Exploring substitutions in a minibinder against RteC

The starting design was a 66-residue minibinder with two helices, the first of which lay along a largely hydrophobic surface of its target, the RteC protein from Sphingobacterium. Every structure and binding outcome described here was predicted by computation, and none came from an experiment.

Target sequence, possibly one domain of the protein: MNGILALQLSFDLMIYDVHKVDYDPIKEIEAFWNHYVLDTISAHILQLLSTYLNGGLGENRLLKDEEMQEFATALYRVLIAYCIANHRNIDLRKMQLSAQAEERIGKELELSRKVAEFFGRLSK

Starting binder: SAKESLEKIKDLLEALKNMFMDILEYLKDRLAKTPEQKAEIEEKEKEIKSFFDEAIKEVEDKIKKA

The two are predicted to dock like this:
Amino acid sequence: MNGILALQLSFDLMIYDVHKVDYDPIKEIEAFWNHYVLDTISAHILQLLSTYLNGGLGENRLLKDEEMQEFATALYRVLIAYCIANHRNIDLRKMQLSAQAEERIGKELELSRKVAEFFGRLSK
Amino acid sequence: SAKESLEKIKDLLEALKNMFMDILEYLKDRLAKTPEQKAEIEEKEKEIKSFFDEAIKEVEDKIKKA
């Protein structure tokens, strides 16, 4: 439960931020995707979900890791931004990721395809 | 209660699924220049949708048992 309480506290603090006049959910979403690599996000989410679903709160070791705490905080921040953008009917297709982030994500997708081709794992 | 906590987990999984689907649609619209790149993004969409749908079903099954 300690990890969930830390996330709730972070959520409460971020709710205060959404009332600021300069809050921009598009910029929050851009910041998240500009910072995190797609495969890293998937791995971190899998680790959080596996801990939560299988071991429950008794295995709080991942939530004590500073990197995982920073990711969980960043995840809550971006989810709030998605909720706000949806509530305000903001067109998320207008976001503009950095050139570095677009290149990085494009390489991740290309590598996934090349790995599949390399192994030739077509079950036929 | 356990049921209430599981319902919140389900809501979180649905929000995460939508977040990933949105970024992949963005990538498809903005970065996929070839049919191969578009197909790669569509395959990733299927992977992520299947992962989250399976996780959501597992949580739903636990809700019914709680």
């Amino acid at each position: 439960m300690n990890g969930i309480l830390a996330l709730q506290l972070s959520f409460d603090l971020m709710i205060y931020d959404v009332h600021k006049v300069d809050y921009d959910p598009i910029k929050e979403i851009e910041a998240f995707w500009n910072h995190y690599v797609l495969d890293t996000i998937s791995a971190h989410i899998l680790q959080l979900l596996s801990t939560y679903l299988n071991g429950g709160l008794g295995e709080n070791r991942l939530l004590k890791d500073e990197e995982m705490q920073e990711f969980a905080t960043a995840l809550y921040r971006v989810l709030i931004a998605y909720c706000i953008a949806n509530h305000r009917n903001i067109d998320l297709r207008k976001m503009q990721l950095s050139a570095q982030a677009e290149e990085r994500i494009g390489k991740e997708l290309e590598l996934s395809r090349k790995v599949a081709e390399f192994f030739g794992r077509l079950s036929k | 209660s356990a049921k209430e906590s599981l319902e919140k987990i389900k809501d979180l999984l649905e929000a995460l699924k939508n977040m990933f689907m949105d970024i992949l649609e963005y990538l498809k619209d903005r970065l996929a220049k070839t049919p191969e790149q578009k197909a790669e993004i569509e395959e990733k969409e299927k992977e992520i949708k299947s992962f989250f749908d399976e996780a959501i079903k597992e949580v739903e099954d636990k809700i019914k048992k709680a």

Along the binder's first helix, Ile9 rested on target Tyr52, and Leu16 on target Leu75 and Leu79. Binder Met19, Phe20 and Ile23 gathered around target Trp33, while binder Tyr26 hydrogen-bonded to the target's Met95 backbone and Glu102. The second helix leaned on target Leu109. Each mutant was compared with the parent sequence, meaning the best design up to that point, and its substitutions were kept only if it ranked higher.

The first mutant, Leu16→Lys, Met19→Arg, Ile41→Lys and Lys62→Arg, ranked lower than the parent sequence. Binder Leu16 and Met19 had covered the target's nonpolar patch around Trp33, Leu75 and Leu79, and binder Ile41 had met target Leu109. The mutant could not be placed reliably, probably because burying charges there would strip them of water without offering partners in return.

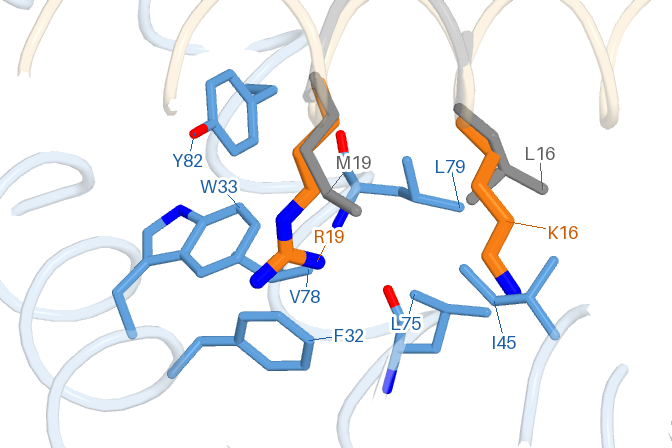
Met19→Arg and Leu16→Lys overlaid on the parent pose, with old side chains gray, new ones orange, and target residues, including Trp33, Leu75 and Leu79, blue. The close-ups each come from a single predicted structure, whose polar contacts are dashed; a bond that most other predictions lack is treated as absent in the text.

Asp22→Glu with Arg30→His was predicted to bind more weakly. Binder Asp22 had lain against target Tyr82 and Leu92, whereas Arg30 had no lasting partner. No dependable pose emerged, and the old contacts did not explain why.

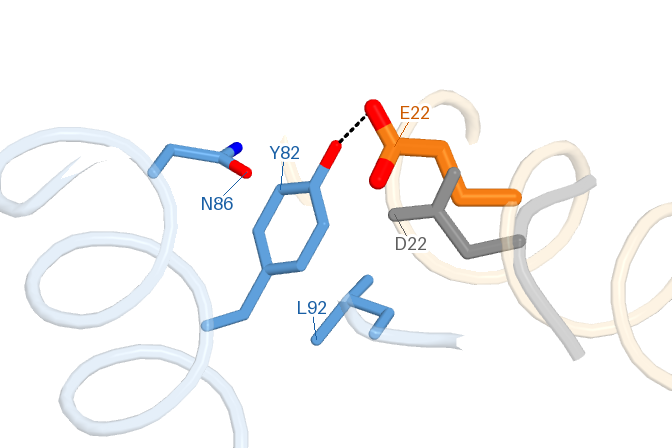
Asp22→Glu beside target Tyr82, Asn86 and Leu92.

Combining Phe20→Leu, Ile23→Val, Leu31→Arg and Phe51→Trp lowered the ranking. Binder Phe20 had spanned target Trp33, Leu38, Ile41 and Ile45, and binder Ile23 had bridged target Trp33 and Met95. Smaller side chains may have left this region underfilled, although the new placement was too uncertain to tell.

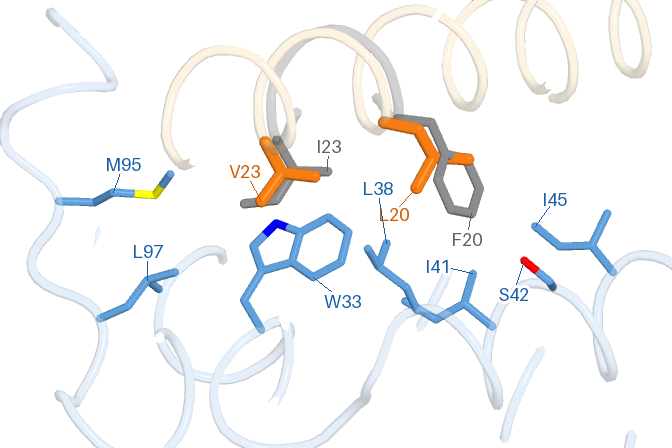
Phe20→Leu and Ile23→Val near target Trp33, Leu38 and Ile45.

Glu40→Gln with Glu58→Lys ranked about the same, so the parent sequence stayed. Binder position 40 exchanged packing against target Leu109 for a hydrogen bond to its backbone, apparently an even trade. Position 58 made no sustained contact with either charge.

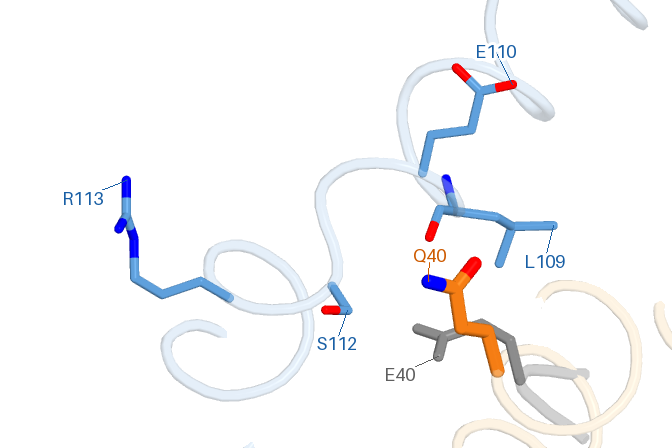
Glu40→Gln with target Leu109 and Arg113.

Weaker binding was predicted for Ile9→Trp with Met19→Leu. Binder Ile9 had touched target Tyr52, and Met19 had reached among target Trp33, Val78 and Tyr82. The mutant's position was unresolved; the bulky tryptophan may have been crowded, or branched leucine may have fitted less well than flexible methionine.

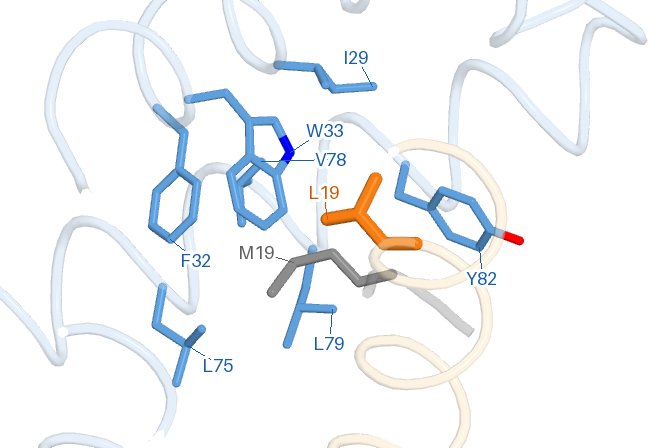
Met19→Leu among target Trp33, Val78 and Tyr82.

A mutant carrying Tyr26→Lys, Leu27→Phe, Leu31→Asn and Lys62→Ala ranked lower. Binder Tyr26 had combined hydrogen bonds with packing against target Met95 and Leu97, while the two binder leucines had covered target Glu102, Ile105 and Leu109. Losing the tyrosine was a plausible cause, but there was no trustworthy pose and no substitution was isolated.

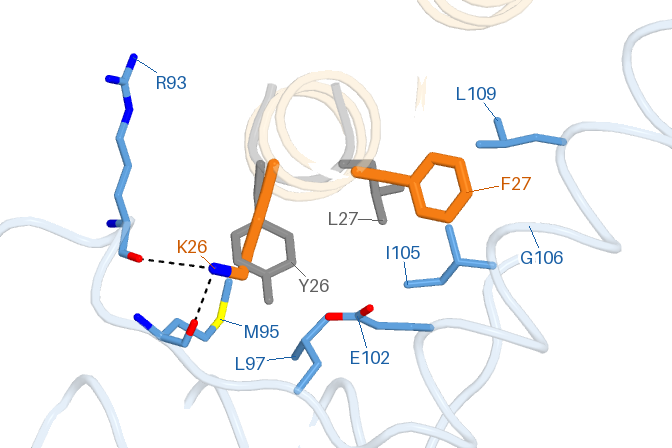
Tyr26→Lys and Leu27→Phe near target Met95, Glu102 and Ile105.

Leu12→Phe with Lys44→Gln was predicted to bind more tightly, and this mutant became the parent sequence. Binder Leu12 had only grazed target Leu79, but the phenylalanine settled against target Leu75, Tyr76 and Leu79. Binder position 44 switched from packing against target Leu109 to hydrogen-bonding with its backbone. The larger ring probably filled unused hydrophobic space, though either substitution could have contributed.

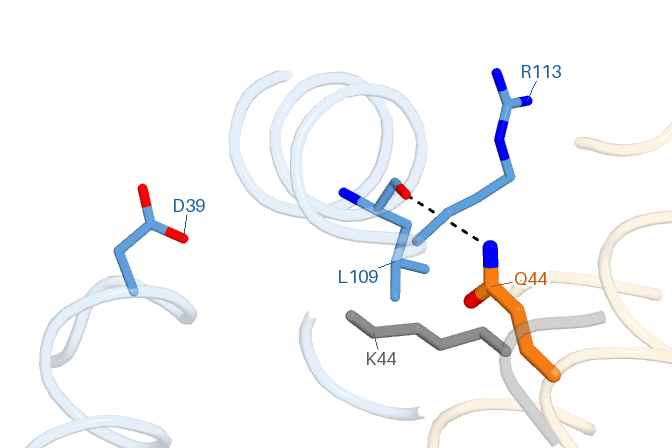
Lys44→Gln with target Asp39, Leu109 and Arg113.

Ser5→Glu, Ile9→Leu, Asp22→Glu and Leu27→Phe together ranked higher, and all were carried forward. Binder Leu27 had contacted target Ile105, whereas Phe27 also reached target Leu97, Glu102 and Leu109. Binder Leu9 sat against target Tyr52, which isoleucine had only brushed in the parent sequence. Binder Glu22 kept the aspartate's partners, and Glu5 came just within reach of target Ile4. Fuller packing at both ends of the helix was the likeliest explanation. Asp22→Glu and Leu27→Phe had each appeared in a lower-ranked mutant, so a group's result was a poor guide to its individual members.

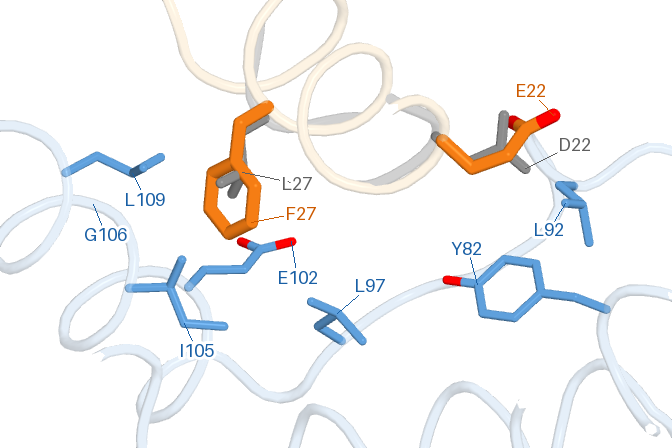
Leu27→Phe and Asp22→Glu with target Tyr82, Leu92, Ile105 and Leu109.

With Glu5→Asp, Leu16→Phe, Ala55→Val and Glu58→Asp, the design ranked far lower. Binder Leu16 had fitted among target Ile45, Leu75 and Leu79; phenylalanine lost Leu75, and the other substituted positions lost their faint contacts. The binder shifted, gaining a hydrogen bond to target Ser112 but giving up packing by its own Leu9, Phe12 and Leu13. The ring may have been too large for a site suited to leucine.

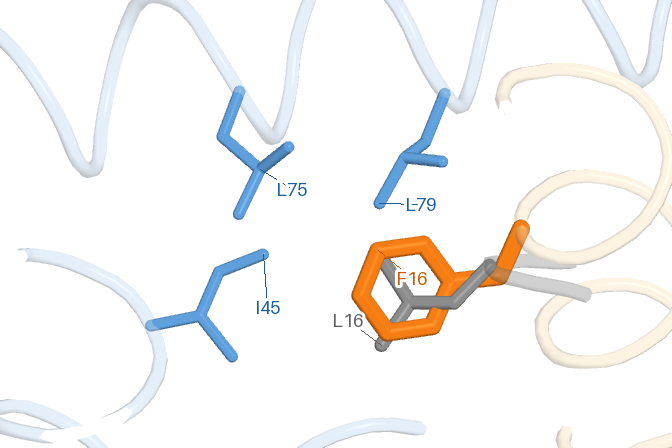
Leu16→Phe among target Ile45, Leu75 and Leu79.

Glu5→Asp, Lys8→Arg, Phe12→His and Glu40→Arg gave much weaker predicted binding. No credible pose was found, but the old contacts suggested two reasons. Histidine brought polarity to the hydrophobic site of binder Phe12, and arginine put a positive charge where binder Glu40 had formed a salt bridge with target Arg113.

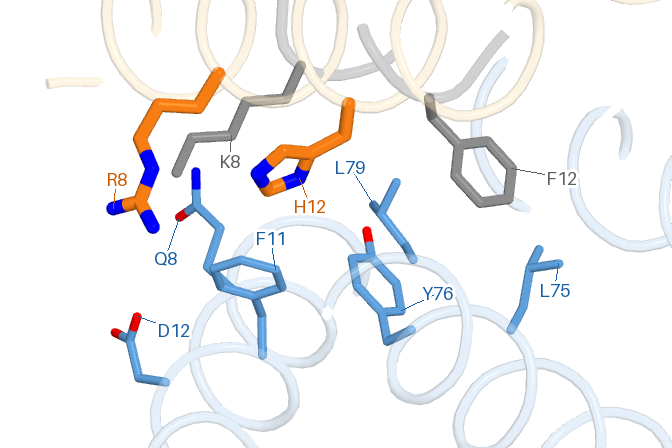
Phe12→His and Lys8→Arg near target Gln8, Tyr76 and Leu79.

The pair Met19→Ile and Leu31→Ser ranked far lower. Binder Met19 had nestled among target Trp33, Leu75, Leu79 and Tyr82, and binder Leu31 had rested on target Glu102. As with arginine and leucine at position 19, the complex could not be modelled with confidence. This suggested a preference for an unbranched, nonpolar chain, although methionine was never replaced alone.

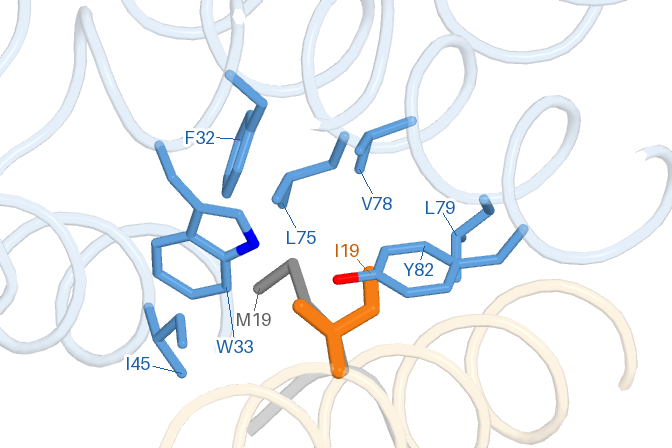
Met19→Ile among target Trp33, Leu75, Leu79 and Tyr82.

Tyr26→Ser with Phe27→Glu was predicted to bind far more weakly. The two binder rings had covered target Met95, Leu97, Ile105 and Leu109. The new arrangement was uncertain, but serine was probably too short to reproduce tyrosine's hydrogen bonds, and glutamate would have faced nonpolar side chains and the like charge of target Glu102.

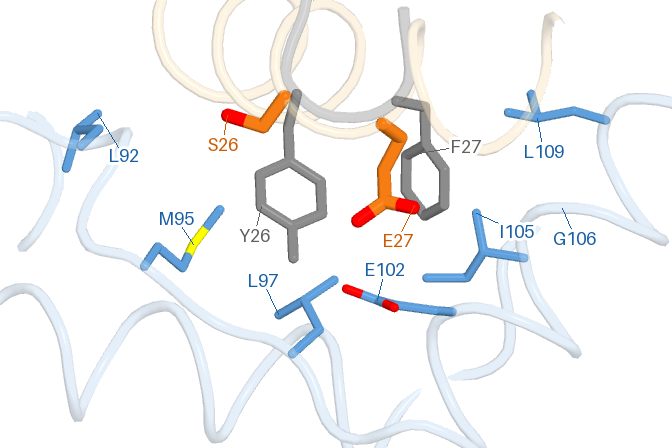
Phe27→Glu and Tyr26→Ser overlaid on the parent pose, near target Leu97, Glu102 and Ile105.

The ranking fell steeply for Phe12→Trp, Ile23→Val, Leu24→Val and Tyr26→Met. Binder Ile23 and Leu24 had contacted target Trp33 and Leu109, respectively, and valine shortened both. Methionine lacked the hydroxyl of Tyr26, and tryptophan may have overfilled the site beside target Tyr76. Without a reliable pose or single substitutions, these possibilities could not be separated.

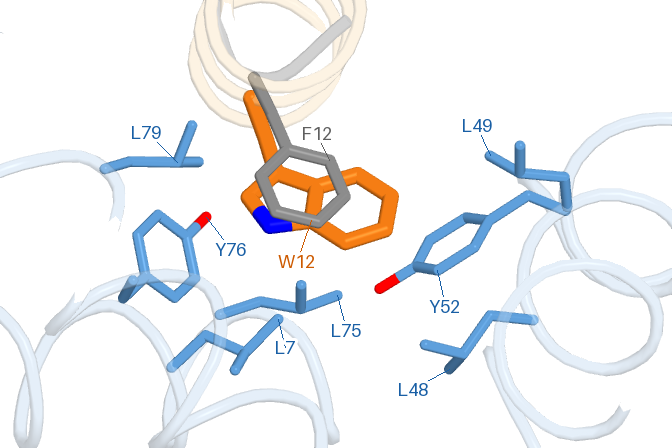
Phe12→Trp among target Tyr52, Leu75, Tyr76 and Leu79.

A mutant with Ile23→Phe, Tyr26→Ile, Glu40→Asp and Gln44→Phe ranked much lower. Binder Phe23 extended beyond target Trp33 to Met95, Leu97 and Ile105, binder Phe44 met target Leu109, and Asp40 preserved the salt bridge. However, binder Ile26 lay on target Leu92 and Met95 without tyrosine's hydrogen bonds, and binder Met19, Glu22 and Phe27 each lost some packing. The added hydrophobic contact apparently could not make up for those losses.

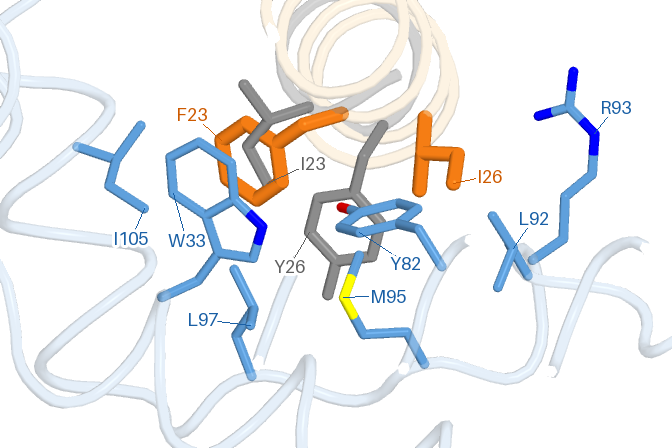
Tyr26→Ile and Ile23→Phe with target Trp33, Leu92, Met95 and Leu97.

Tighter binding was predicted for Arg30→His with Gln44→Glu, and both entered the parent sequence. Binder His30, like the arginine, only skimmed target Met95, Gln96 and Glu102. Position 44 went from brushing target Leu109 to resting on Ala116, where nearby target Arg113 may have favored a negative charge. Elsewhere, binder Phe12 gained target Tyr52 and binder Tyr26 gained a hydrogen bond to target Gln96, while binder Leu24, Phe27 and Phe51 lost some packing. The benefit may therefore have been indirect. Glu22 and His30, which together had lowered the starting design's rank, were now both present, suggesting that their effect depended on the surrounding sequence.

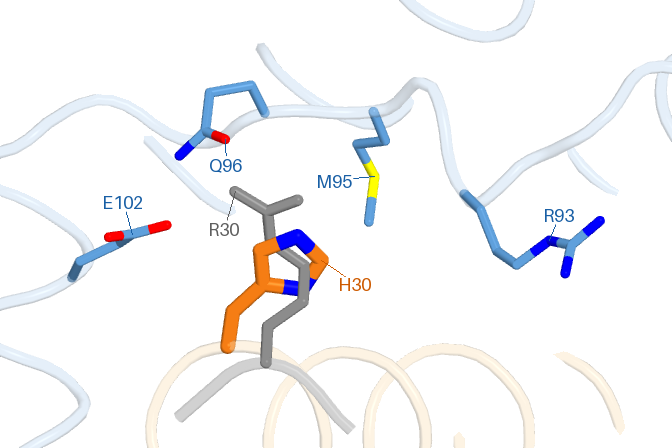
Arg30→His beside target Arg93, Met95, Gln96 and Glu102.

Asp11→Tyr with Phe12→Tyr ranked lower. Binder Phe12 had been surrounded by target Leu49, Tyr52, Leu75, Tyr76 and Leu79, yet tyrosine held none of these contacts steadily. Binder Tyr11 gained only a glancing touch on target Cys83. The pocket around position 12 probably accommodated the extra hydroxyl poorly.

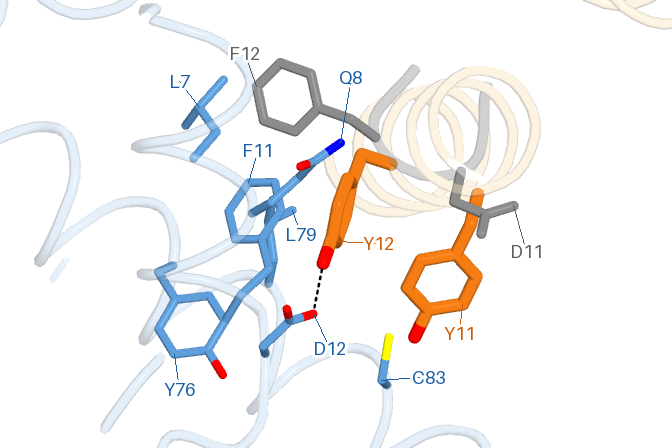
Phe12→Tyr and Asp11→Tyr near target Tyr76, Leu79 and Cys83.

The combination of Leu9→Ile, Glu22→Asp, Tyr26→Val and Glu44→Gln was predicted to bind much more weakly. Binder Val26 still touched the target loop at Met95, but the hydrogen bonds to target Gln96, Glu102 and the Leu97 backbone were gone, and the binder moved. Binder Ile9 and Gln44 made only marginal contacts, although Asp22 hydrogen-bonded to target Tyr82. Losing tyrosine probably mattered, but the other substitutions also undid previously accepted changes.

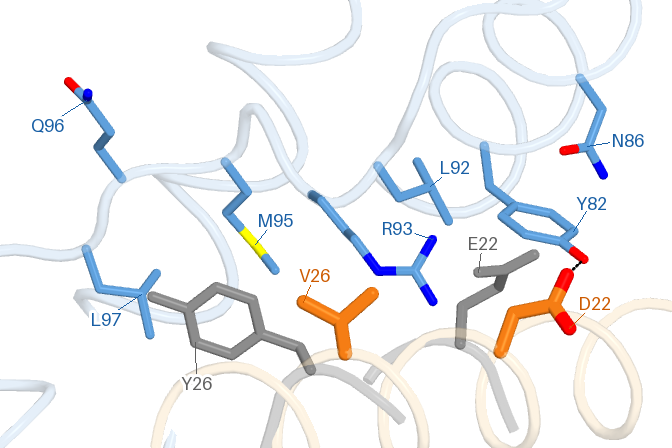
Tyr26→Val and Glu22→Asp with target Tyr82, Leu92, Met95 and Gln96.

Phe12→Asp with Glu44→Asn ranked far below the parent sequence. The mutant, which had no convincing placement, replaced the ring beside target Leu75 and Tyr76 with a short, charged side chain. That likely cost more than disturbing binder Glu44's contact with target Ala116.

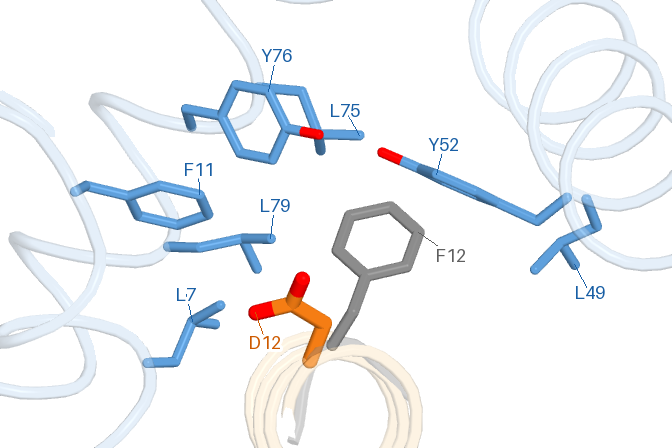
Phe12→Asp overlaid on the parent pose, among target Leu49, Tyr52, Leu75 and Tyr76.

For Ile48→His with Phe52→Asp, predicted binding was far weaker. Binder Phe52 had pressed against target Phe119, with binder Ile48 at its edge, and neither replacement kept a stable contact. The pose changed, and even binder Phe12 and Tyr26 lost their respective contacts with target Tyr52 and Gln96. The second helix's hydrophobic face thus seemed to help hold the first helix in place.

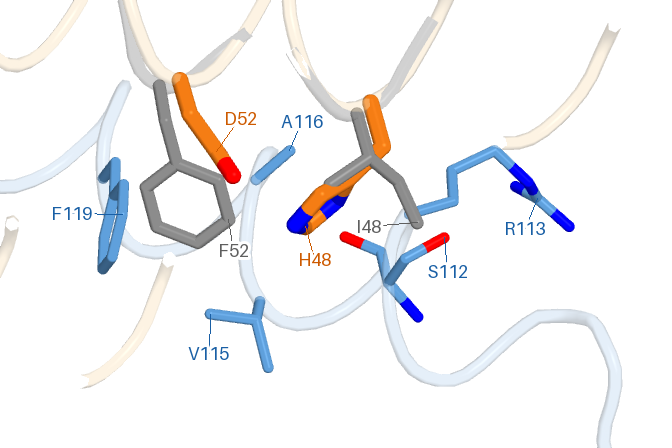
Ile48→His and Phe52→Asp near target Ala116 and Phe119, with the parent binder overlaid on the mutant's pose.

The best design overall was the mutant that introduced Arg30→His and Gln44→Glu. It ranked far higher than the starting design and had a confidently predicted interface. Its net substitutions were Ser5→Glu, Ile9→Leu, Leu12→Phe, Asp22→Glu, Leu27→Phe, Arg30→His and Lys44→Glu.

Final binder: SAKEELEKLKDFLEALKNMFMEILEYFKDHLAKTPEQKAEIEEEEKEIKSFFDEAIKEVEDKIKKA

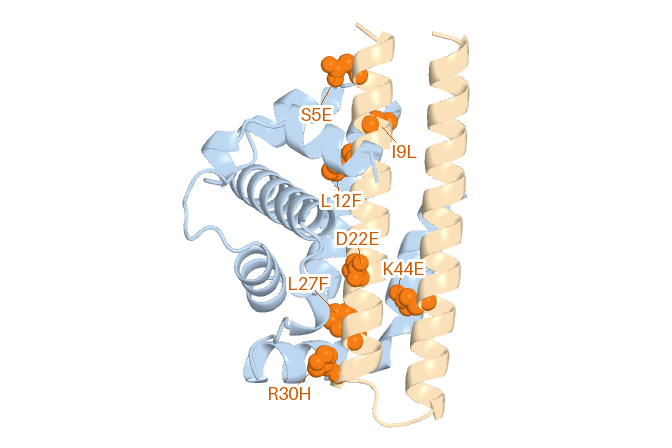
The final complex, with the target pale blue, the binder pale orange and side chains that differ from the start as orange spheres.

Overall, the predictions favored a closely fitted hydrophobic stripe along the binder's first helix, though each preference was inferred from substitutions made in groups. Binder Leu9 lay on target Tyr52, Phe12 and Leu16 filled the region around target Leu75 and Leu79, flexible Met19 and Ile23 met target Trp33, and Phe20 covered target Ile45 and Phe119. Farther along, binder Tyr26 supplied both a ring and hydrogen bonds to the target loop and Glu102, while binder Phe27 covered target Ile105 and Leu109. At the margins, the favored binder had glutamates at 22, 40 and 44, with Glu40 paired to target Arg113, and its Phe51 and Phe52 braced the second helix against target Phe119.

The predictions disfavored mutants that put charged or polar groups into these hydrophobic sites, replaced binder Tyr26 or Met19, shortened positions 20 and 23, or reversed the charge at 40. Extra bulk was favored only where there seemed to be room for it: phenylalanine accompanied gains at positions 12 and 27, whereas tryptophan at 12 and phenylalanine at 16 or 23 accompanied large losses.